The target was a Knr4/Smi1-like domain-containing protein from Alphaproteobacteria.

Target sequence: MTMEEILKTLSEDNGAMIVRPASSKDLAQCQKDMAEIEMHPVPQGYIDFLREVNGFAWNGIEFFSTDQVTDPESNYTLLDIVTANEDFAEYNDDLPDCVLLGRADDDLYVYNTANSKYEVLDFTGHDVMEDYDTFDALFENVVSPRMITGDEE

Starting minibinder sequence: MTKEEYKRAKKEAKKELEAFIEKMKKKVGKNKNFRSDPELRKEYYEFQKKLRERLKEAEKRLQ

The predicted pose of the binder on its target:
């Protein structure tokens, strides 16, 4: 499924948090804040995502927003990307080239500035489980499998 | 340590993480995100780091 198809389908799901588009002011402030914590800038592919969806939470998958946001329907609070990366850098000092974009319970979703890839890392050894040339490809491949209800694989 | 013993250690670490996550979810309730609470988020990251360090040490013993 494409990202557009995924977002359309999940927009009808009571459990999905799909946050309003980021403004240019939100994005400029976010990049400024990332520089202030001495992190790499948010990659353009993720910036383009935030222009359409300024944060996503569904079925244990999170993609961080420019600002912390609480869904008034569910009271679920999504963390902002700057706070997430400040914590990430503190606890994952073996990944100095990575920008954290999202996570699941046992996975990290990063942009690796050393090779310009979007990566899915496992929590144990930070092994690269999958890599992609675009953020859209990462999003589609981590979200689509969970849209199939039934038995776990 | 054998390759089979290492694979078992990884599987056990995953089970420990899953149990820790379930405990955190129970603390905050069904609709809350424990990762948005600064103190619980810190506990979660410290737990993950401890598991990761344990597995890195085990990996050194594969030979």
């Amino acid at each position: 499924m494409t990202m557009e198809e995924i977002l359309k389908t999940l927009s009808e799901d009571n459990g999905a948090m799909i946050v309003r588009p980021a403004s240019s002011k939100d994005l400029a402030q976010c990049q400024k804040d990332m520089a202030e914590i001495e992190m790499h800038p948010v990659p353009q592919g993720y910036i383009d995502f935030l222009r359409e969806v300024n944060g996503f939470a569904w079925n244990g998958i999170e993609f961080f927003s420019t600002d912390q946001v609480t869904d008034p329907e569910s009271n679920y609070t999504l963390l902002d990307i700057v706070t997430a990366n400040e914590d990430f850098a503190e606890y994952n000092d073996d990944l100095p080239d990575c920008v954290l974009l999202g996570r699941a319970d046992d996975d990290l979703y990063v942009y690796n500035t050393a090779n310009s890839k979007y990566e899915v890392l496992d929590f144990t050894g930070h092994d690269v489980m999958e890599d992609y040339d675009t953020f859209d490809a990462l999003f589609e491949n981590v979200v689509s499998p969970r849209m199939i209800t039934g038995d776990e694989e | 340590m054998t390759k089979e013993e290492y694979k078992r250690a990884k599987k056990e670490a995953k089970k420990e993480l899953e149990a820790f996550i379930e405990k955190m979810k129970k603390k905050v309730g069904k609709n809350k995100n424990f990762r948005s609470d600064p103190e619980l988020r810190k506990e979660y990251y410290e737990f993950q780091k401890k598991l990761r360090e344990r597995l890195k040490e085990a990996e050194k013993r594969l030979q």

All structures and binding effects described here were computed, not measured.

## Variant 1: R52->H

In the binder's second helix, R52 hydrogen-bonded to target N92 and H126 and to the backbone of Y91 and F123, and lay against T124 and H126. With R52->H, binding was predicted to be tighter than in the starting design.

The histidine stayed against target T124 and H126 and formed hydrogen bonds to D94 and the T124 backbone. Binder Q48 took up bonds to target H126 and the F123 backbone, while binder K56 lost its salt bridge to target D94. The compact ring may have let its neighbour share this polar site. The variant became the reference, the design against which the next substitution was judged.

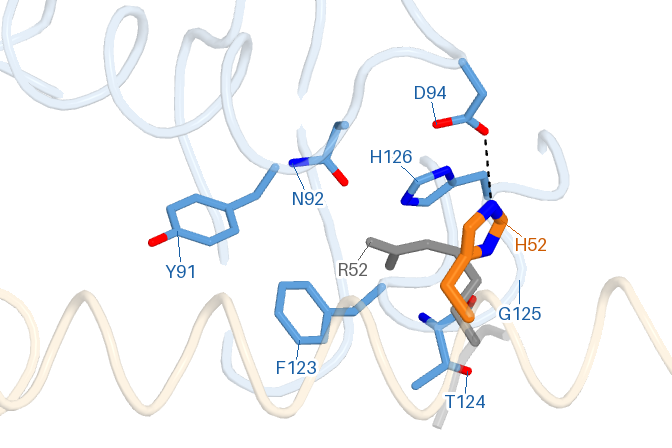
R52->H, with the old side chain in gray, the new one in orange and target residues, including D94, T124 and H126, in blue. These views use one predicted model apiece and draw its polar contacts as dashes; the discussion ignores those that don't recur across predictions.

## Variant 2: Y45->V

Y45, also in the second helix, rested on target D87 and Y91 and hydrogen-bonded to R103. Of the reference and the Y45->V variant, the better predicted binder was the reference.

Valine touched target D87 and E90 but reached neither Y91 nor R103, and binder Q48 traded its newly acquired bonds for contact with target Y91. A small, branched side chain probably could not span the surface that the ring and its hydroxyl had covered.

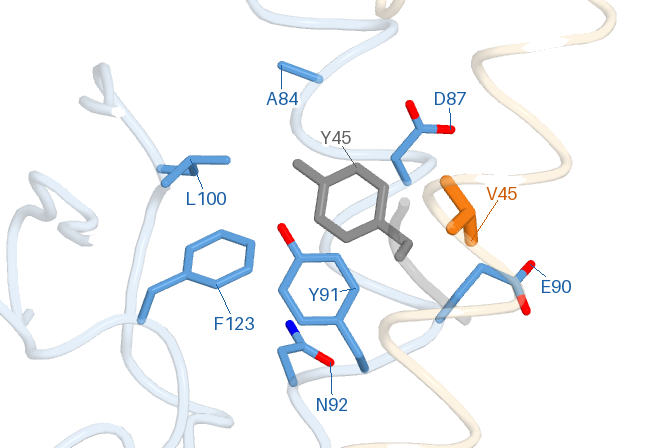
Y45->V beside target D87, E90 and Y91.

## Variant 3: S36->L

S36, in the loop between the binder's helices, lay against target T77. As for the S36->L substitution, modelled binding was essentially unaffected, and the serine was retained.

Leucine extended the contact to target Q68 and L79. However, hydrogen bonds from binder N33 to target E62 and from binder Y45 to target R103 disappeared, so the extra packing may have been offset by losses elsewhere.

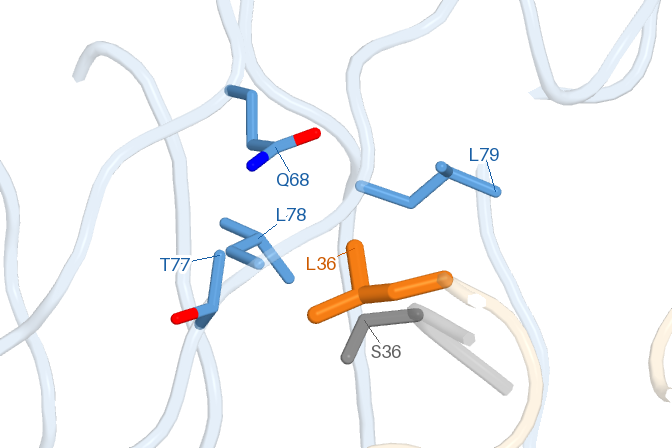
S36->L with target Q68, T77 and L79.

## Variant 4: Q48->Y

From the second helix, Q48 leaned on target F123 and hydrogen-bonded to its backbone and to N92 and H126. The Q48->Y variant lost predicted affinity and was set aside.

Tyrosine kept all the same partners, so its contacts did not explain the loss. Binder E18 came close to the like-charged target D106, and the bulky ring may also have been harder to accommodate.

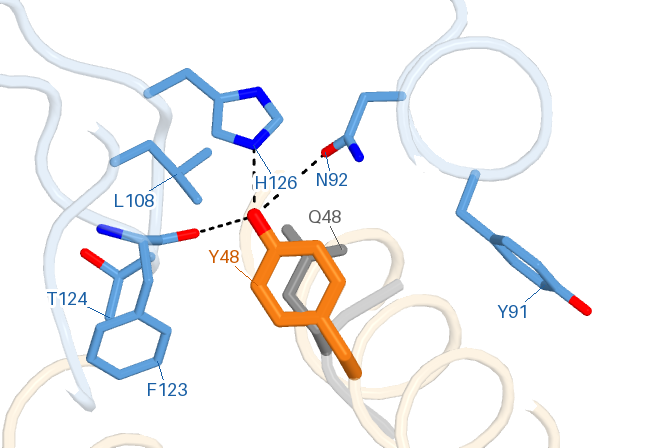
Q48->Y among target N92, F123 and H126.

## Variant 5: N33->R

The loop residue N33 sat against target Y76 and hydrogen-bonded to E62 and the T77 backbone. When N33->R was introduced into the reference, computed binding was greatly weakened, and the substitution was dropped.

The variant could not be placed reliably on the target, leaving its contacts unknown. Although arginine complements the charge of target E62, it may have been too long for a site where a short amide bonded to both side chain and backbone.

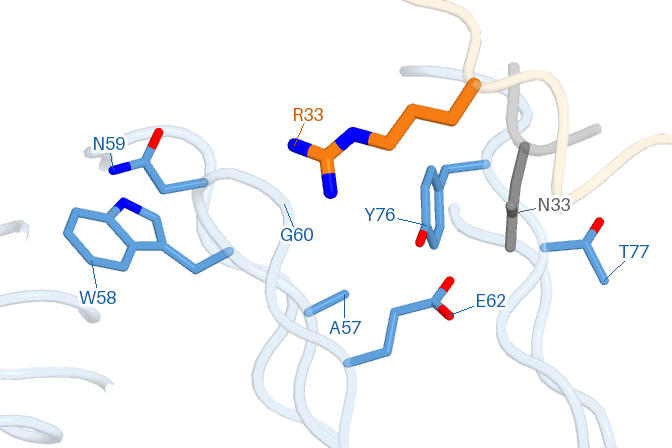
N33->R shown with target E62, Y76 and T77.

## Variant 6: K14->M

K14, in the binder's first helix, formed a salt bridge with target D106. In a word, the prediction for K14->M was worse, and the lysine stayed.

Methionine only grazed target D106. It has much of the reach of lysine but no charge, which suggested that the ion pair was what made this position useful.

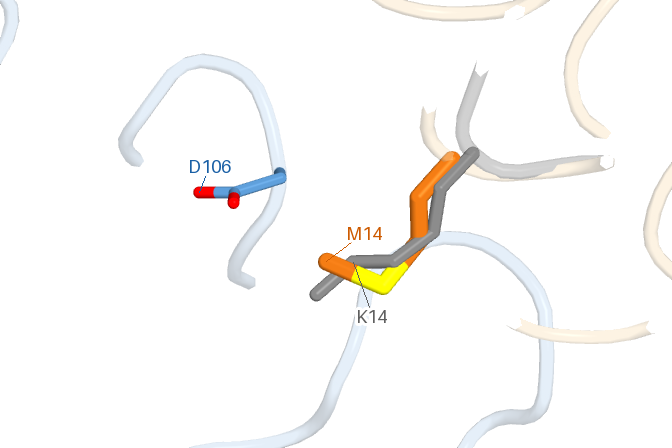
K14->M next to target D106.

## Variant 7: L17->E

Further along the first helix, L17 nestled against target D106, F123 and T124. The L17->E variant was predicted to bind far more loosely than the reference and was discarded.

No dependable bound arrangement emerged. A plausible cause was that glutamate removed a nonpolar contact with target F123 while bringing negative charge toward D105 and D106.

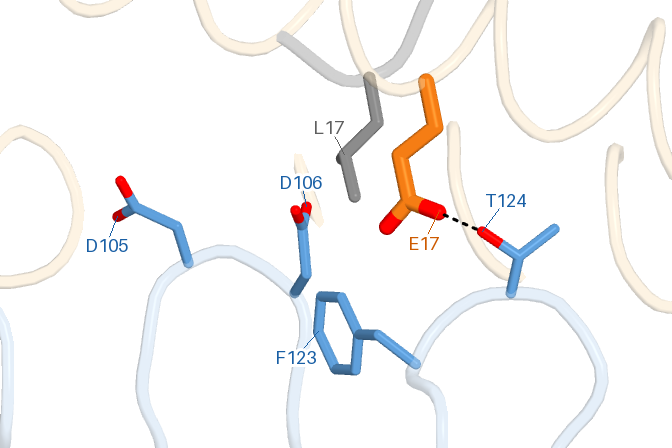
L17->E with target D105, D106, F123 and T124.

## Variant 8: K42->E

K42, in the second helix, made only glancing contact with target Y91. Between the reference and the K42->E variant, the calculations favored the reference.

Glutamate was just as peripheral, so direct contacts offered no explanation. Reversing the charge may have reduced longer-range attraction to a target surface rich in acidic residues.

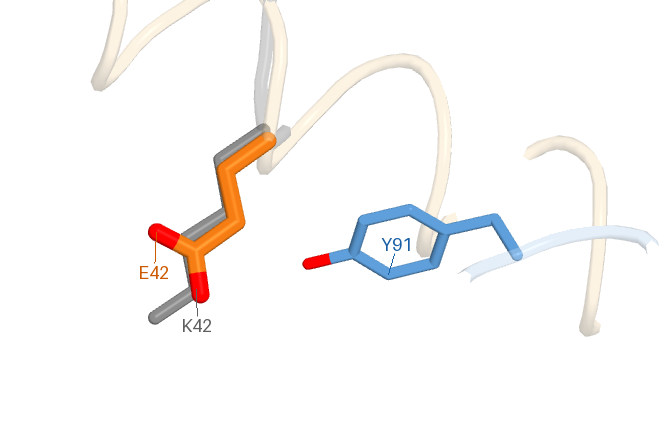
K42->E near target Y91.

## Variant 9: Q48->F

The Q48->F substitution removed the binder amide that bonded to target N92, H126 and the F123 backbone. In this case predicted binding suffered, and the reference stood.

Phenylalanine still lay against target F123 but made no hydrogen bonds. Since tyrosine had kept those bonds and also fared worse, aromatic bulk seemed the likelier common cause.

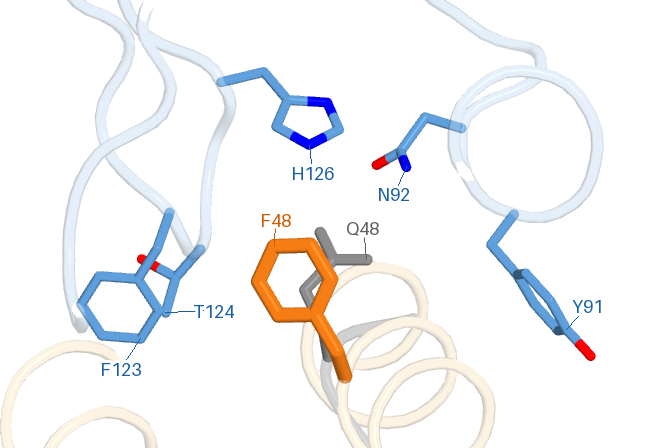
Q48->F alongside target N92, F123 and H126.

## Variant 10: Q48->N

The Q48->N substitution kept the amide that had engaged target N92, H126 and F123, but shortened its tether by one methylene group. The variant gained a great deal of predicted affinity and became the reference, now carrying R52->H/Q48->N.

Asparagine preserved the packing and backbone bond at target F123, gave up N92 and H126, and both touched and hydrogen-bonded to T124. Binder Y45 gained contact with target F88, although binder L17 lost target F123. The shorter amide probably let the second helix seat more snugly, consistent with the poorer showing of both large rings.

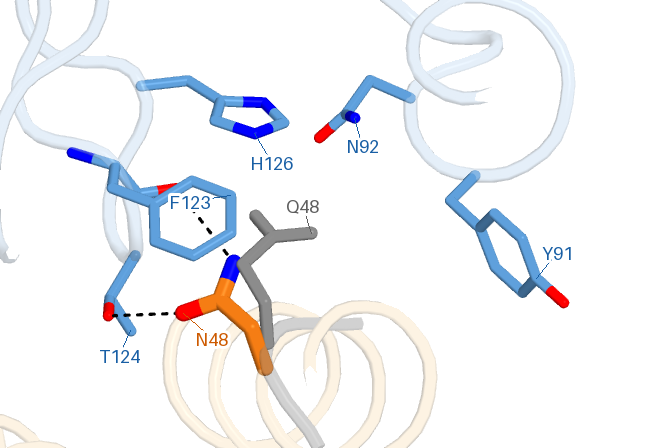
Q48->N with target N92, F123, T124 and H126.

## Variant 11: K14->R

In the new reference, binder K14 paired with target D122 instead of D106. Introducing K14->R left computed binding essentially unchanged, and lysine was kept.

Arginine formed salt bridges with both target aspartates and lay against D106. Taken with the methionine result, this suggested that a positive charge mattered here, while a second acidic partner added little.

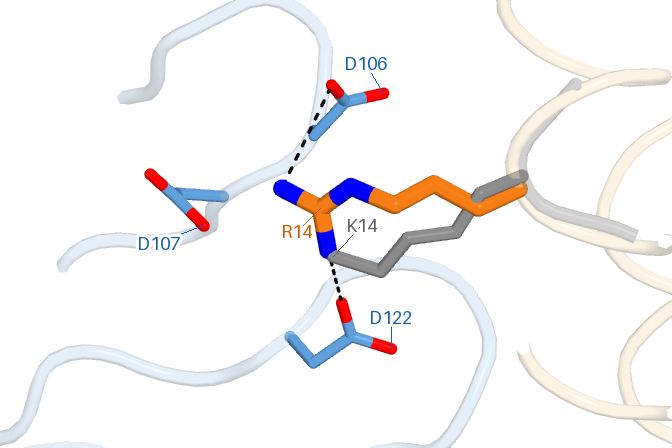
K14->R near target D106, D107 and D122.

## Variant 12: R41->M

R41, in the second helix, lay along target L79 and D87 and formed a salt bridge with the latter. Put briefly, the predicted result of R41->M was far worse, so the arginine remained.

Methionine contacted target R103 instead. Binder Y44 lost its hydrogen bond and packing with that residue, and binder Y45 lost target F88. Beyond supplying an ion pair, R41 seemed to support the placement of the two tyrosines.

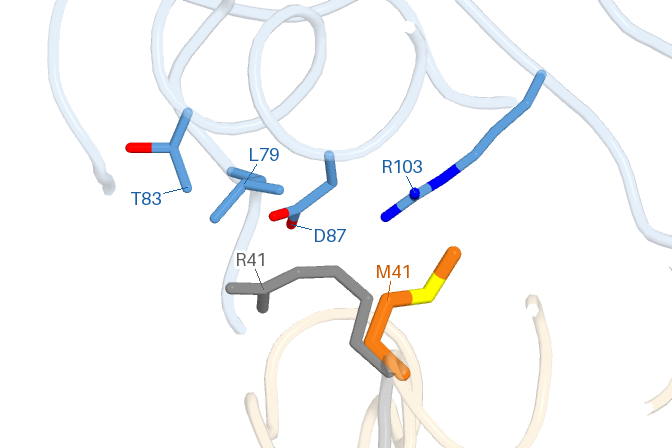
R41->M among target L79, D87 and R103.

## Variant 13: I21->H

I21, in the first helix, rested against target D105. With I21->H, the binder was expected to be much weaker than the reference, and the change was not adopted.

Histidine still touched target D105, but across the interface binder Y44 parted from target R103 and binder Y45 from target F88. The local contact did not account for so large an effect. A flat, polar ring in place of a branched aliphatic group may have altered how the helices sat on the target.

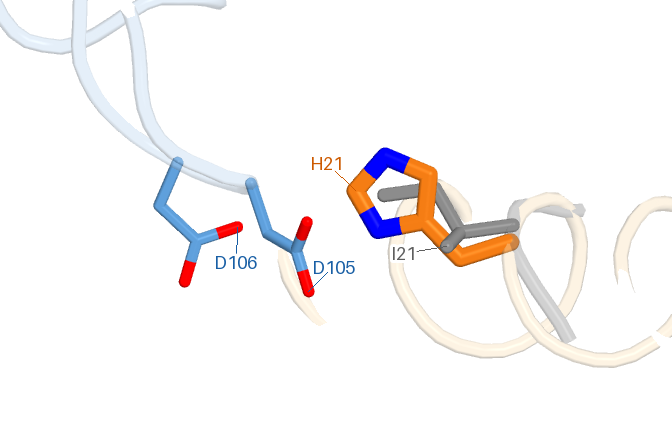
I21->H beside target D105 and D106.

## Variant 14: R35->F

In the binder's loop, R35 formed salt bridges with target E62 and D105 but also pressed against the like-charged R103. Of the reference and the R35->F variant, the stronger binder in the model was the variant.

Phenylalanine settled against target F64, L79 and R103, and binder L17 regained target F123, although binder Y45 lost its hydrogen bond to target R103. Nonpolar packing and relief of charge repulsion apparently outweighed the lost salt bridges. The reference now carried R52->H/Q48->N/R35->F.

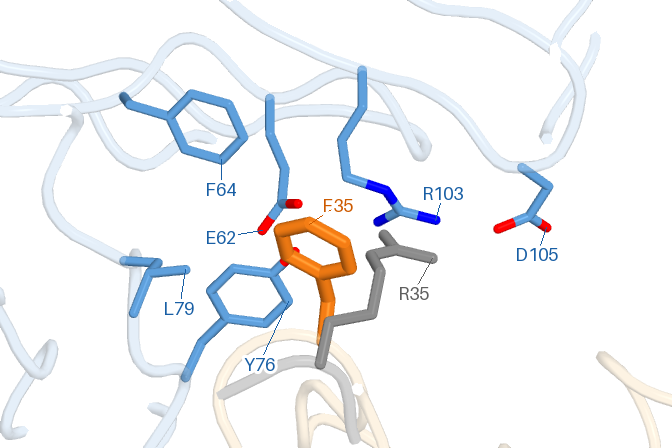
R35->F with target E62, F64, L79, R103 and D105.

## Variant 15: N33->M

Binder N33 now hydrogen-bonded to target E62, Y76 and the T77 backbone while resting on Y76. With N33->M, modelled binding suffered, and asparagine was retained.

Methionine touched target A57, E62 and Y76, and the backbone of binder K30 gained a hydrogen bond to target Y76. These contacts probably could not replace the bonds of the amide. As with arginine, a longer side chain seemed ill suited to the site.

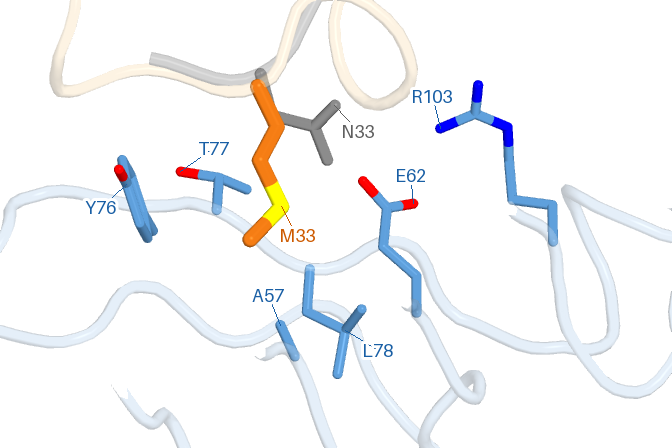
N33->M among target A57, E62, Y76 and T77.

## Variant 16: K32->E

The loop residue K32 only brushed target N75 and Y76. The K32->E variant kept about the same predicted affinity and was not carried forward.

Glutamate remained at the margin, near target N75, while binder K14 gained a salt bridge to target D106. Unlike the charge reversal at binder position 42, this one was tolerated, perhaps because it lay at the edge of the interface with no ion pair to lose.

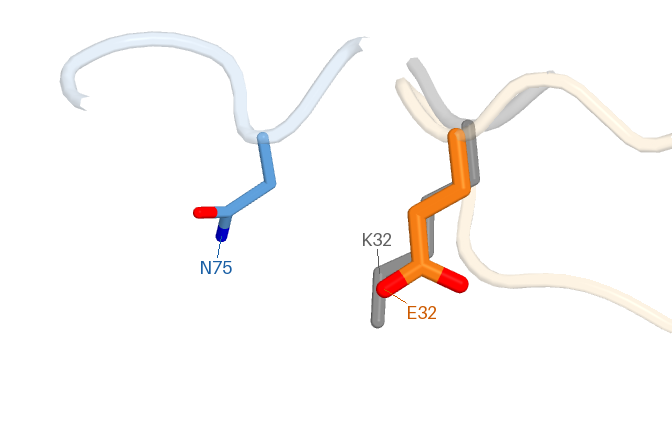
K32->E next to target N75.

## Variant 17: N31->G

N31, also in the loop, made slight contact with target S74, N75 and Y76. Summed up in a word, the computed effect of N31->G was neutral, and the reference was unchanged.

Glycine skimmed the same target residues. The asparagine side chain appeared to contribute little, in contrast to binder N33 only two positions away.

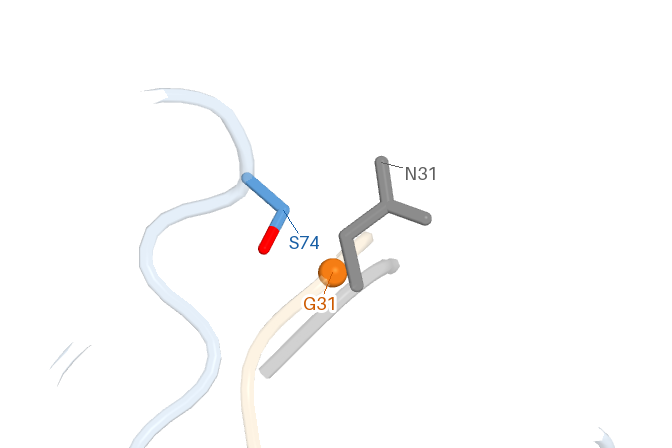
N31->G near target S74.

## The resulting design and the target's preferences

The best design overall carried R35->F/Q48->N/R52->H. It was predicted to bind far better than the starting minibinder, with a confidently modelled interface.

Final sequence: MTKEEYKRAKKEAKKELEAFIEKMKKKVGKNKNFFSDPELRKEYYEFNKKLHERLKEAEKRLQ

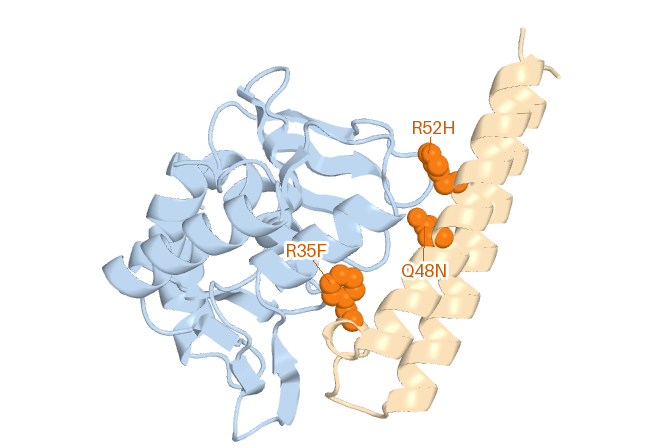
The whole final complex, with the target in pale blue, the binder in pale orange and the substituted side chains F35, N48 and H52 as orange spheres.

In the binder's second helix, the predictions favored compact hydrogen-bonding side chains: asparagine at 48 for target F123 and T124, which gave the largest gain, and histidine at 52 for target D94, T124 and H126. They also favored keeping binder R41 paired with target D87, and binder Y45 against target F88 and Y91. Binder Y44 engaged target R103 and the D105 backbone, but was never substituted.

In the loop, the preferred residues were a short amide at 33, bonded to target E62, Y76 and T77, and an aromatic ring at 35, against target F64, L79 and R103. The first helix did best with a positive charge at 14, facing target D106 or D122, and aliphatic side chains at 17 and 21.

The predictions disfavored aromatic bulk at binder position 48, long side chains at 33, valine at 45, histidine at 21, loss of charge at 14 or 41, and glutamate at 17 or 42. The substitutions tried at 31, 32 and 36 made little difference. Although the site was acidic, it did not reward positive charge everywhere: two of the three predicted gains came from replacing an arginine with a side chain that appeared to fit its surroundings better.